# Shaping a nanobody against a Skermanella DUF4142 protein

The target is a DUF4142 domain-containing protein from Skermanella. The site spans helical surfaces rich in acidic side chains, together with a neighboring loop of serines and proline.

Target sequence: MRKVRLATAGFALVVLAGCSSPFGMANLAKESSSLSAADRSFISQAAYGSLAEVELGELAQTQASSQQVREFGGRMVTEHTQMNKDLVALASNKGITPPSSPDPGRQEIGDMLEQLSGAEFDRQYVPQQLADHEATLGLFQIQSNRGQDVELRQFAQRYTPVIQRHVEMLRRMSTQAISSN

Starting nanobody (VHH) sequence: QVQLQESGGGLVQAGGSLRLSCAASGNSGSIYNSGWYRQAPGKERELVASISLSGIIYYADSVKGRFTISRDNAKNTVYLQMNSLKPEDTAVYYCAAKTRAGSFRQLRSEKSYSYWGQGTQVTVSS

In silico complex, binder last:
């Protein structure tokens, strides 16, 4: 037909200019940088934990007696490094700089474990890892279900199964009595 | 039996940049922690930045945001990119390394490093 089938004459558009929504500003509230205090706490706690797991996993690779514990340490380095990388990227996109070192309490644990080797390392490392990972699993499950920020909730949901597998591995090591000789 | 060789030092005007390199050689085990220390005339040697094998990093407060430490494990080399240099950054810069994993506090502990380079001069003029 005619090329100008659109009588832009506005017909259509005018209508409705309606306008306006106004505010999309009210609708945009969800894109604001208003992370909840719980969301910010999750970022800090997740970063503290993952940085510690990388540090402690490096120690386990060289100081543990059991091959199973050394291999678990290597898995901690690999998987918590990736998790922390994803967390840092996500938090940075929201204007938050996560911690870049473990919290003081986890630093004290690292200092203690560094002094140990052999079976003594294993006896201290495995229970500490189990307790910390169980607490971390709870933290991630809460964020997965009740976090306000959608992306942090999705992050927690993505990594909850990873942390759960770590807990299962640690429980298995605990029932095997870690005694290797 | 690890030997460390720094390079990249020199004279630069304030606001300029330098990149230091530290190449490791020898038949020892893997380099785990590595770092850069500096010593200005009349001052104690101080940690500038350090990095673990897996990439955990520490920066001194005085250099955060201006300096970047990195490593290339395939080349056994650690780098310090120094931007926005100030006259206060003038010092001899030393590379340090250790061949065993250490805690995060060991990353910051001068005594934990067993191998040291001979140093490279960085001079920042106003």
């Amino acid at each position: 037909m005619r090329k100008v089938r659109l009588a832009t004459a506005g017909f259509a558009l005018v209508v409705l200019a309606g306008c306006s929504s106004p505010f999309g500003m009210a609708n945009l509230a969800k894109e604001s940088s208003s992370l909840s205090a719980a969301d910010r706490s999750f970022i800090s706690q997740a970063a503290y934990g993952s940085l510690a797991e990388v540090e402690l996993g490096e120690l386990a690779q060289t100081q543990a007696s059991s091959q199973q514990v050394r291999e678990f340490g290597g898995r901690m380095v690999t998987e918590h490094t990736q998790m922390n990388k994803d967390l840092v990227a996500l938090a940075s996109n929201k204007g938050i700089t996560p911690p870049s070192s473990p919290d003081p309490g986890r630093q004290e644990i690292g200092d203690m474990l560094e002094q140990l080797s052999g079976a003594e390392f294993d006896r201290q490392y495995v229970p500490q890892q189990l307790a910390d990972h169980e607490a971390t699993l709870g933290l991630f499950q809460i964020q997965s279900n009740r976090g306000q920020d959608v992306e942090l909730r999705q992050f927690a949901q993505r990594y909850t199964p990873v942390i759960q597998r770590h807990v299962e591995m640690l429980r298995r090591m605990s029932t095997q009595a870690i005694s290797s000789n | 039996q690890v030997q460390l060789q720094e390079s990249g030092g020199g004279l630069v005007q304030a606001g300029g940049s330098l990149r230091l390199s530290c190449a490791a050689s020898g038949n020892s085990g893997s380099i785990y922690n590595s770092g850069w220390y500096r010593q200005a005339p009349g001052k104690e040697r101080e940690l500038v930045a350090s990095i673990s094998l897996s990439g955990i990093i520490y920066y001194a407060d005085s250099v955060k945001g201006r300096f970047t430490i990195s490593r290339d494990n395939a080349k056994n080399t650690v780098y310090l990119q120094m931007n926005s240099l100030k006259p206060e950054d003038t010092a001899v810069y030393y590379c340090a390394a250790k061949t065993r994993a250490g805690s995060f506090r060991q990353l910051r502990s001068e005594k934990s490093y067993s191998y040291w380079g001979q140093g490279t001069q960085v001079t920042v003029s106003s």

Residues are numbered sequentially along each chain, without an antibody numbering scheme, and belong to the nanobody unless marked as the target's. All structures and outcomes here are computed predictions, plausible but unconfirmed by experiment. Each variant is made from, and compared with, the working design, meaning the best one so far.

## CDR3 against the helices

What happens with A101L, which lengthens a small side chain in CDR3?

The variant is predicted to bind more weakly. A101 rests against target E58 and L59, whereas the leucine version cannot be placed reliably on the target. Its contacts are therefore unknown, though a long, branched side chain may project too far for this spot. The starting sequence remains the working design.

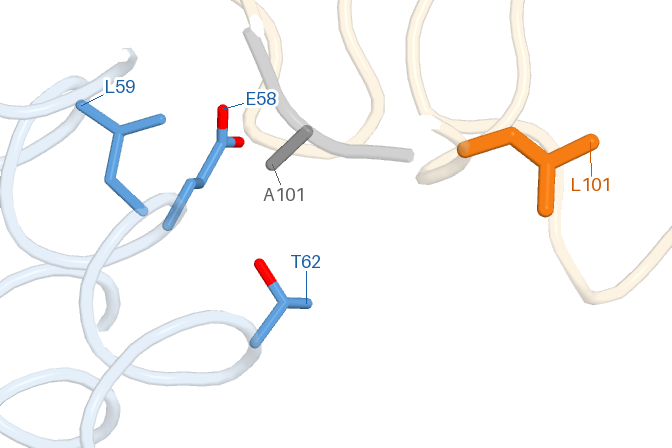
A101L is overlaid on the earlier design's pose, with the old side chain in gray, the new one in orange, and target E58, L59 and T62 in blue. Throughout, dashed lines are the polar contacts of just the one model drawn; the discussion ignores those that don't recur across predictions.

How does the CDR3 pair A101P and G102V fare?

It comes out ahead in the prediction. Proline keeps alanine's contacts with target E58 and L59 and also reaches target T62. Valine leans on target E114, which glycine only grazed. Nearby, R100 gains a salt bridge and S103 a backbone hydrogen bond, both to target E114, while R105 settles against target Q107. Both changes restrict backbone motion and may steady the loop, but their shares cannot be separated. The pair is carried forward.

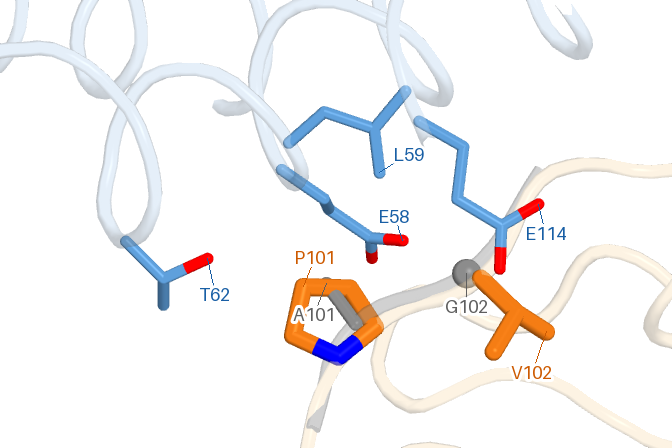
A101P and G102V are shown with target E58, L59, T62 and E114.

What does Q106S do, further along CDR3?

This variant is predicted to bind more tightly. Glutamine lies against target E114, while serine forms a hydrogen bond with it. A short hydroxyl side chain seems well placed to meet that carboxylate, and the gain comes even though R100 loses its salt bridge to the same residue. S106 joins the working design.

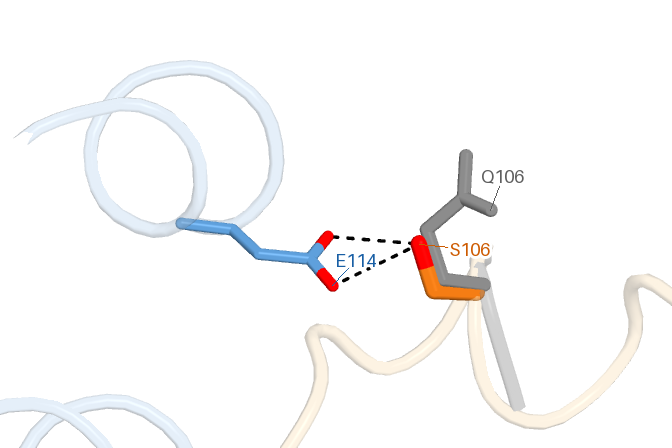
Q106S is shown beside target E114.

## CDR1, CDR2 and the surroundings of target E58

Does S28T, which adds a methyl group in CDR1, make a difference?

The prediction is essentially unchanged. Neither serine nor threonine makes lasting contact with the target, which probably explains the indifference. Elsewhere, a salt bridge between R105 and target E108 disappears at no evident cost. The working design keeps S28.

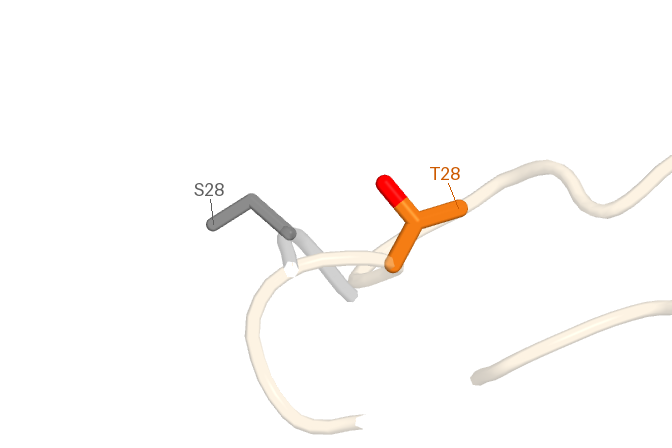
S28T is shown with no target residue close enough to draw.

What follows from N33Y, L53R and L107S, one change in each CDR?

Together they are predicted to bind far more tightly. Positions 33 and 107 have no stable target contact before or after, and position 53 only brushes target E58 as either leucine or arginine. Their neighbors do shift: Y32 comes to rest on target E58, and I56 trades target V54 for target L51 and S101. S54 loses its backbone hydrogen bond to target E58, and R105 its salt bridge to target E108.

A positive charge near an acidic helix may help, as may a resettling of the loops, but the contacts do not readily explain so large a gain or assign it to one change. All three are carried forward.

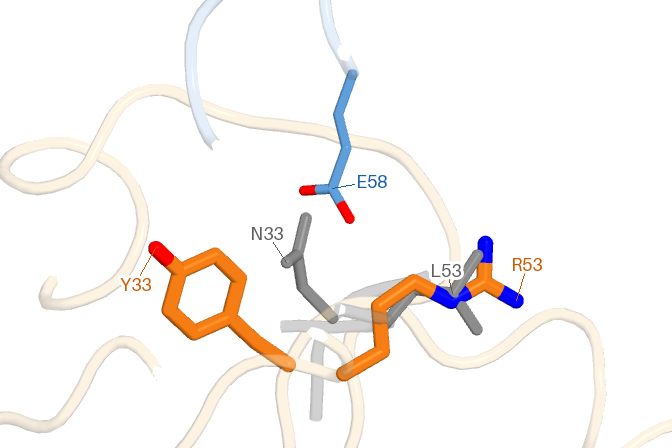
L53R and N33Y are shown with target E58.

How does the design respond to S54A in CDR2?

The change is predicted to be tolerated, with no clear gain. Serine touches target V54 and donates a hydrogen bond to target E58, while alanine keeps only the first contact. That hydrogen bond seems to add little, perhaps because water can replace it. S54 stays.

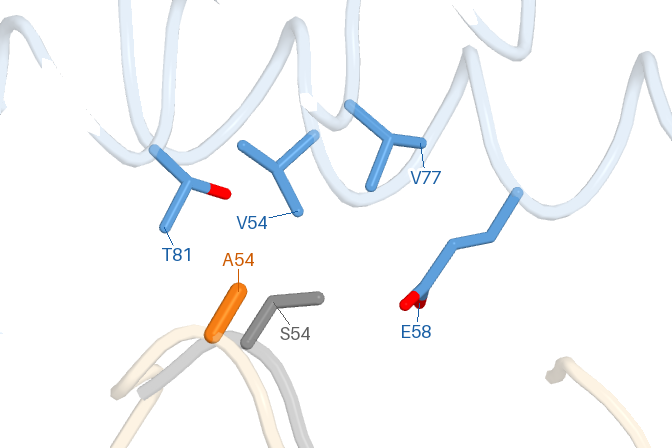
S54A is shown among target V54, E58, V77 and T81.

What about Y32W in CDR1 combined with S106F in CDR3?

This variant comes out far behind in the prediction. Tryptophan lies against target E58 much as tyrosine does. Phenylalanine touches target E114 but cannot supply serine's hydrogen bond. Covering a carboxylate with a nonpolar ring may be costly, and so may the added bulk at position 32, so the blame cannot be divided. Neither change is kept.

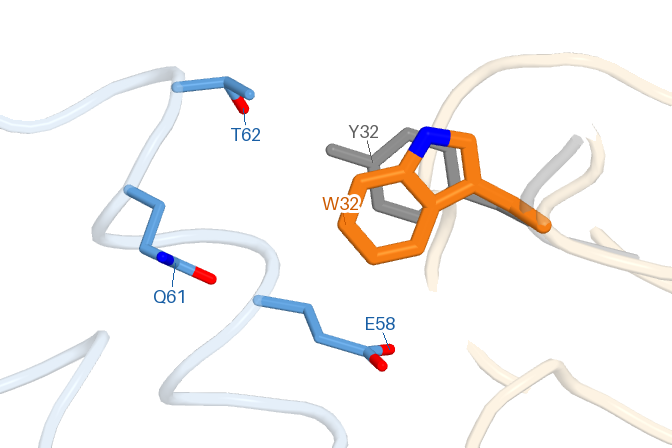
Y32W is shown with target E58, Q61 and T62.

## CDR3 and CDR1 on the acidic surface

What is the effect of V102H and S103R, side by side in CDR3?

The pair is predicted to be severely damaging. In the working design, V102 only skims target E55, L59 and E114. S103, however, nestles against target G110 and E114 and forms hydrogen bonds to target D111 and E114, including a backbone bond to the latter. The variant has no dependable placement on the target. Arginine's charge suits an acidic patch, but its size probably does not suit serine's niche, and histidine may also contribute to the loss. V102 and S103 remain.

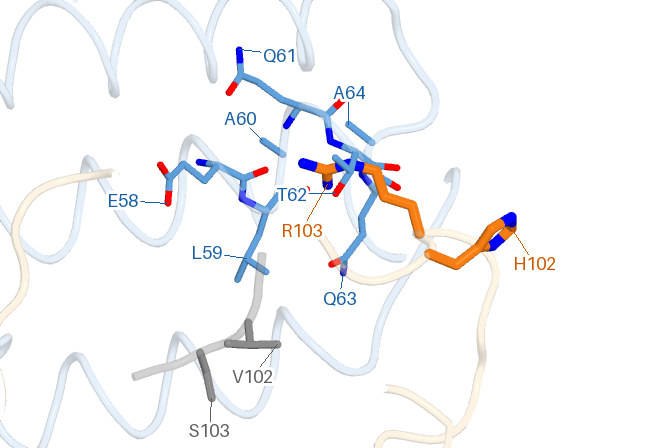
S103R and V102H are overlaid on the earlier design's pose, with target residues E58 through A64 drawn.

How does Y32D in CDR1 compare with the working design?

It is predicted to bind more weakly. Tyrosine lies against target E58, whereas aspartate puts a negative charge beside that glutamate. Repulsion and the loss of the ring's contact are the likely causes. Y32 is retained.

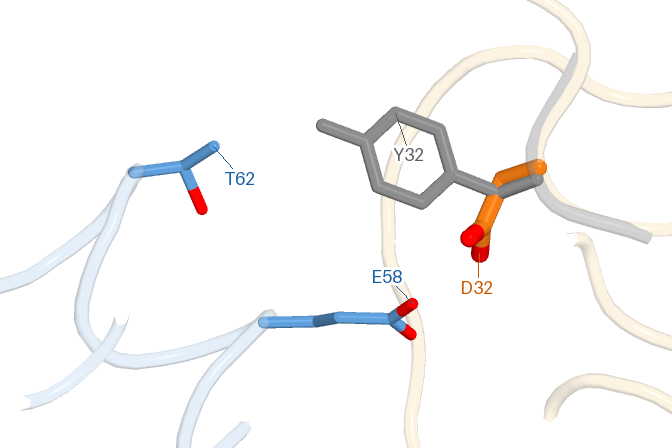
Y32D is shown near target E58 and T62.

Does S112A, toward the end of CDR3, alter the outcome?

The variant comes out about level in the prediction. Neither side chain engages the target in a lasting way, so removing the hydroxyl appears to leave the interface alone. The change is not adopted.

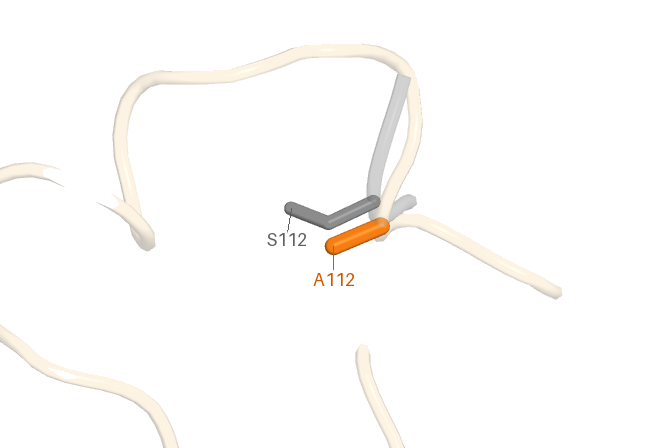
S112A is shown with no target residue within drawing range.

## The target loop and the flanks of the interface

What happens when Y32R in CDR1, I57G in CDR2 and F104L in CDR3 are combined?

Binding is predicted to be much weaker. Beforehand, Y32 rests on target E58, and I57 shares a backbone-to-backbone hydrogen bond with target S100. F104 lies against target S101, P102 and Q107, with a backbone hydrogen bond to target E55. The variant settles into no trustworthy arrangement, so its contacts cannot be read. Losing both aromatic rings and loosening the backbone with glycine could each matter. All three changes are dropped.

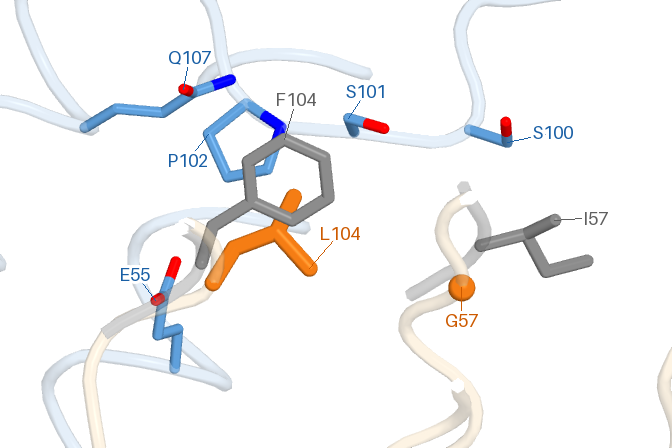
F104L and I57G are shown with target E55, S100, S101, P102 and Q107.

How does F104H, an exchange of rings in CDR3, fare on its own?

It falls far behind in the prediction. Histidine keeps the backbone hydrogen bond to target E55 and the contacts with target S101 and Q107, but loses target P102. A new contact between S103 and target D111 does not make up the difference. The smaller, more polar ring probably makes a poorer partner for this loop than phenylalanine's broad nonpolar face. F104 stays.

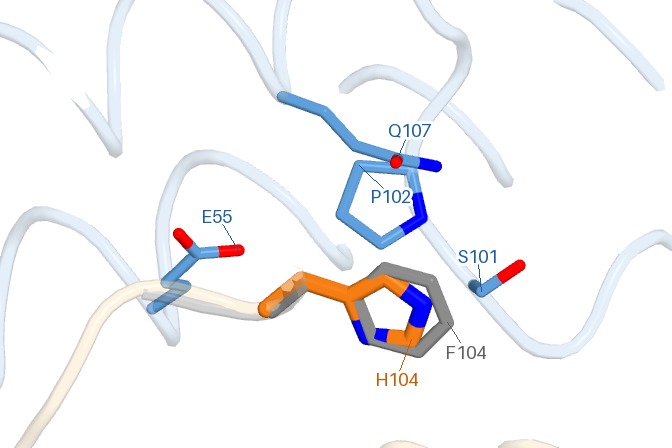
F104H is shown with target E55, S101, P102 and Q107.

What do G55Y and I57V do in CDR2?

They are predicted to be tolerated, leaving the design about where it was. Glycine only grazes target S100, and tyrosine, for all its size, merely brushes target L51 and S100. Valine preserves the backbone pairing with target S100 and also rests against that residue. These light additions seem to bring little, and neither change is kept.

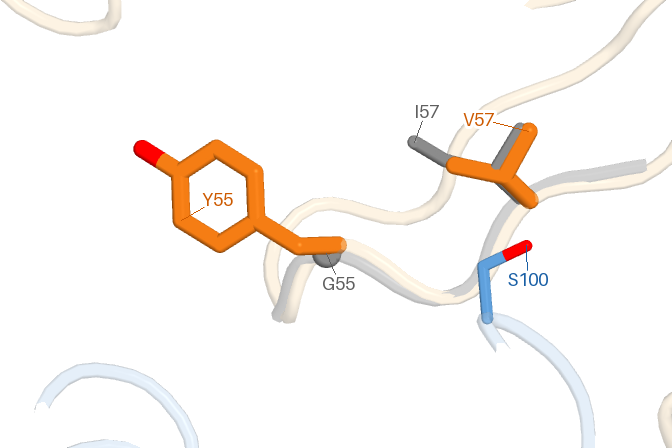
I57V and G55Y are shown beside target S100.

How do R100K and K111E in CDR3 affect the design?

Predicted binding is about the same. R100 again forms a salt bridge with target E114 in the model of the working design, and lysine does not maintain it. Position 111 has no lasting target contact with either charge. The bridge thus appears dispensable, as it did with Q106S. The working design is unchanged.

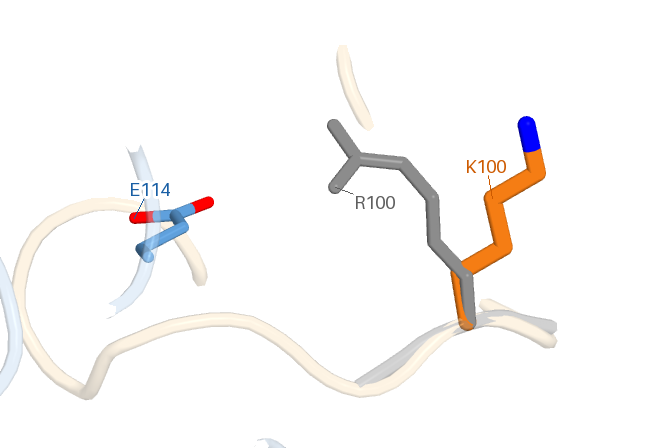
R100K is shown with target E114.

What results from I57Q, which puts a polar side chain in CDR2?

The change is predicted to be neutral. Glutamine retains the backbone hydrogen bond to target S100 and adds contact with that residue, while R105 loses a hydrogen bond to target Q107. Along with the valine variant, this suggests that position 57 works mainly through its backbone. I57 remains.

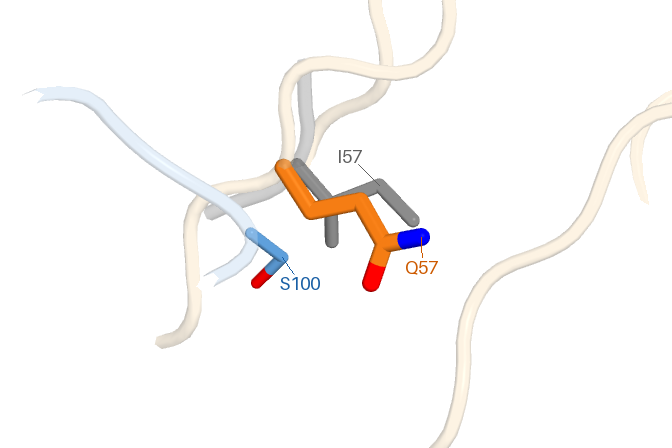
I57Q is shown next to target S100.

What does K98L do at the base of CDR3?

It is predicted to be advantageous. Neither lysine nor leucine holds a steady contact with the target, so the contacts do not explain the gain. Leucine might support the loop's shape from within the nanobody, though that is conjecture. L98 enters the working design.

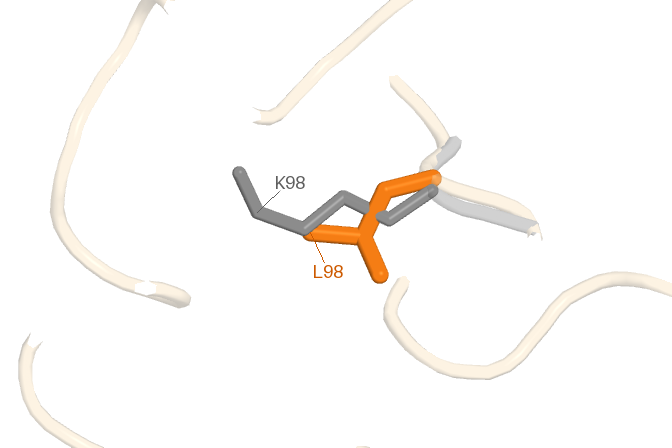
K98L is shown with no target residue near enough to draw.

How does the design respond to F104Q in CDR3?

The variant is predicted to bind more weakly. Glutamine keeps the backbone hydrogen bond to target E55 and touches target E55, P102 and Q107, but loses target S101. Elsewhere, I57 gains a backbone hydrogen bond to target S101, I56 loses contact with that residue, and R53 loses the salt bridge it now makes with target E58 in the working design. Since glutamine still reaches target P102, that contact alone seems insufficient, and the nonpolar ring itself probably matters. F104 is retained.

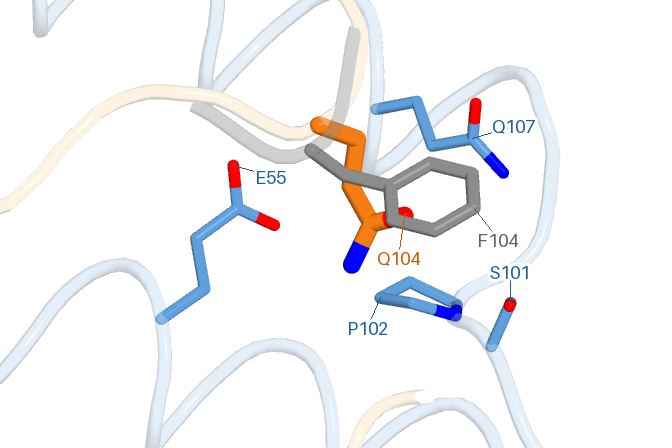
F104Q is shown with target E55, S101, P102 and Q107.

## The interface as a whole

The best design carries N33Y, L53R, K98L, A101P, G102V, Q106S and L107S. It is predicted to bind far more tightly than the starting nanobody, and its interface is modelled with confidence.

Final sequence: QVQLQESGGGLVQAGGSLRLSCAASGNSGSIYYSGWYRQAPGKERELVASISRSGIIYYADSVKGRFTISRDNAKNTVYLQMNSLKPEDTAVYYCAALTRPVSFRSSRSEKSYSYWGQGTQVTVSS

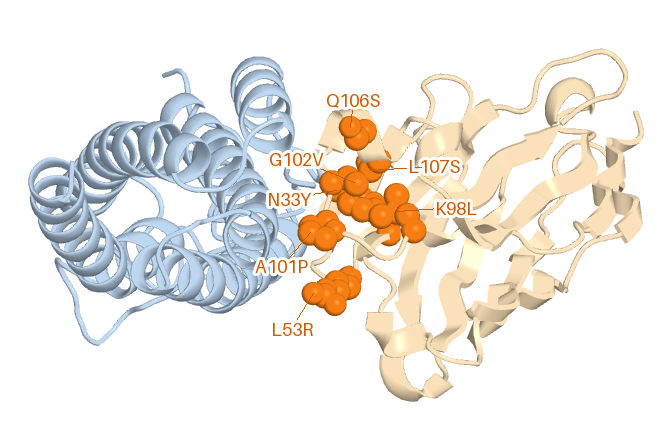
The whole final complex is shown with the target in pale blue, the nanobody in pale orange, and side chains that differ from the start as orange spheres.

The predictions favor a CDR3 that meets the helices with mostly compact residues and the target loop with a nonpolar aromatic ring. P101 sits on target E58 and T62. The small hydroxyl side chains of S103 and S106 serve the acidic patch at target D111 and E114, and R105 adds a salt bridge to target D111. F104 covers target S101, P102 and Q107 while its backbone bonds to target E55, and it has the clearest support from single changes.

Around target E58, the favored arrangement is an aromatic Y32 and a positive R53, with the hydrogen bond from S54 apparently optional. Nonpolar I56 lies against target L51, E55 and S101. Position 57 pairs its backbone with target S100 and accepts isoleucine, valine or glutamine. Away from direct contact, leucine is preferred to lysine at position 98.

The predictions disfavor a negative charge at position 32, leucine at 101 and polar replacements for F104. They also caution against bulky residues at 103 and 106, although that evidence comes from combined changes.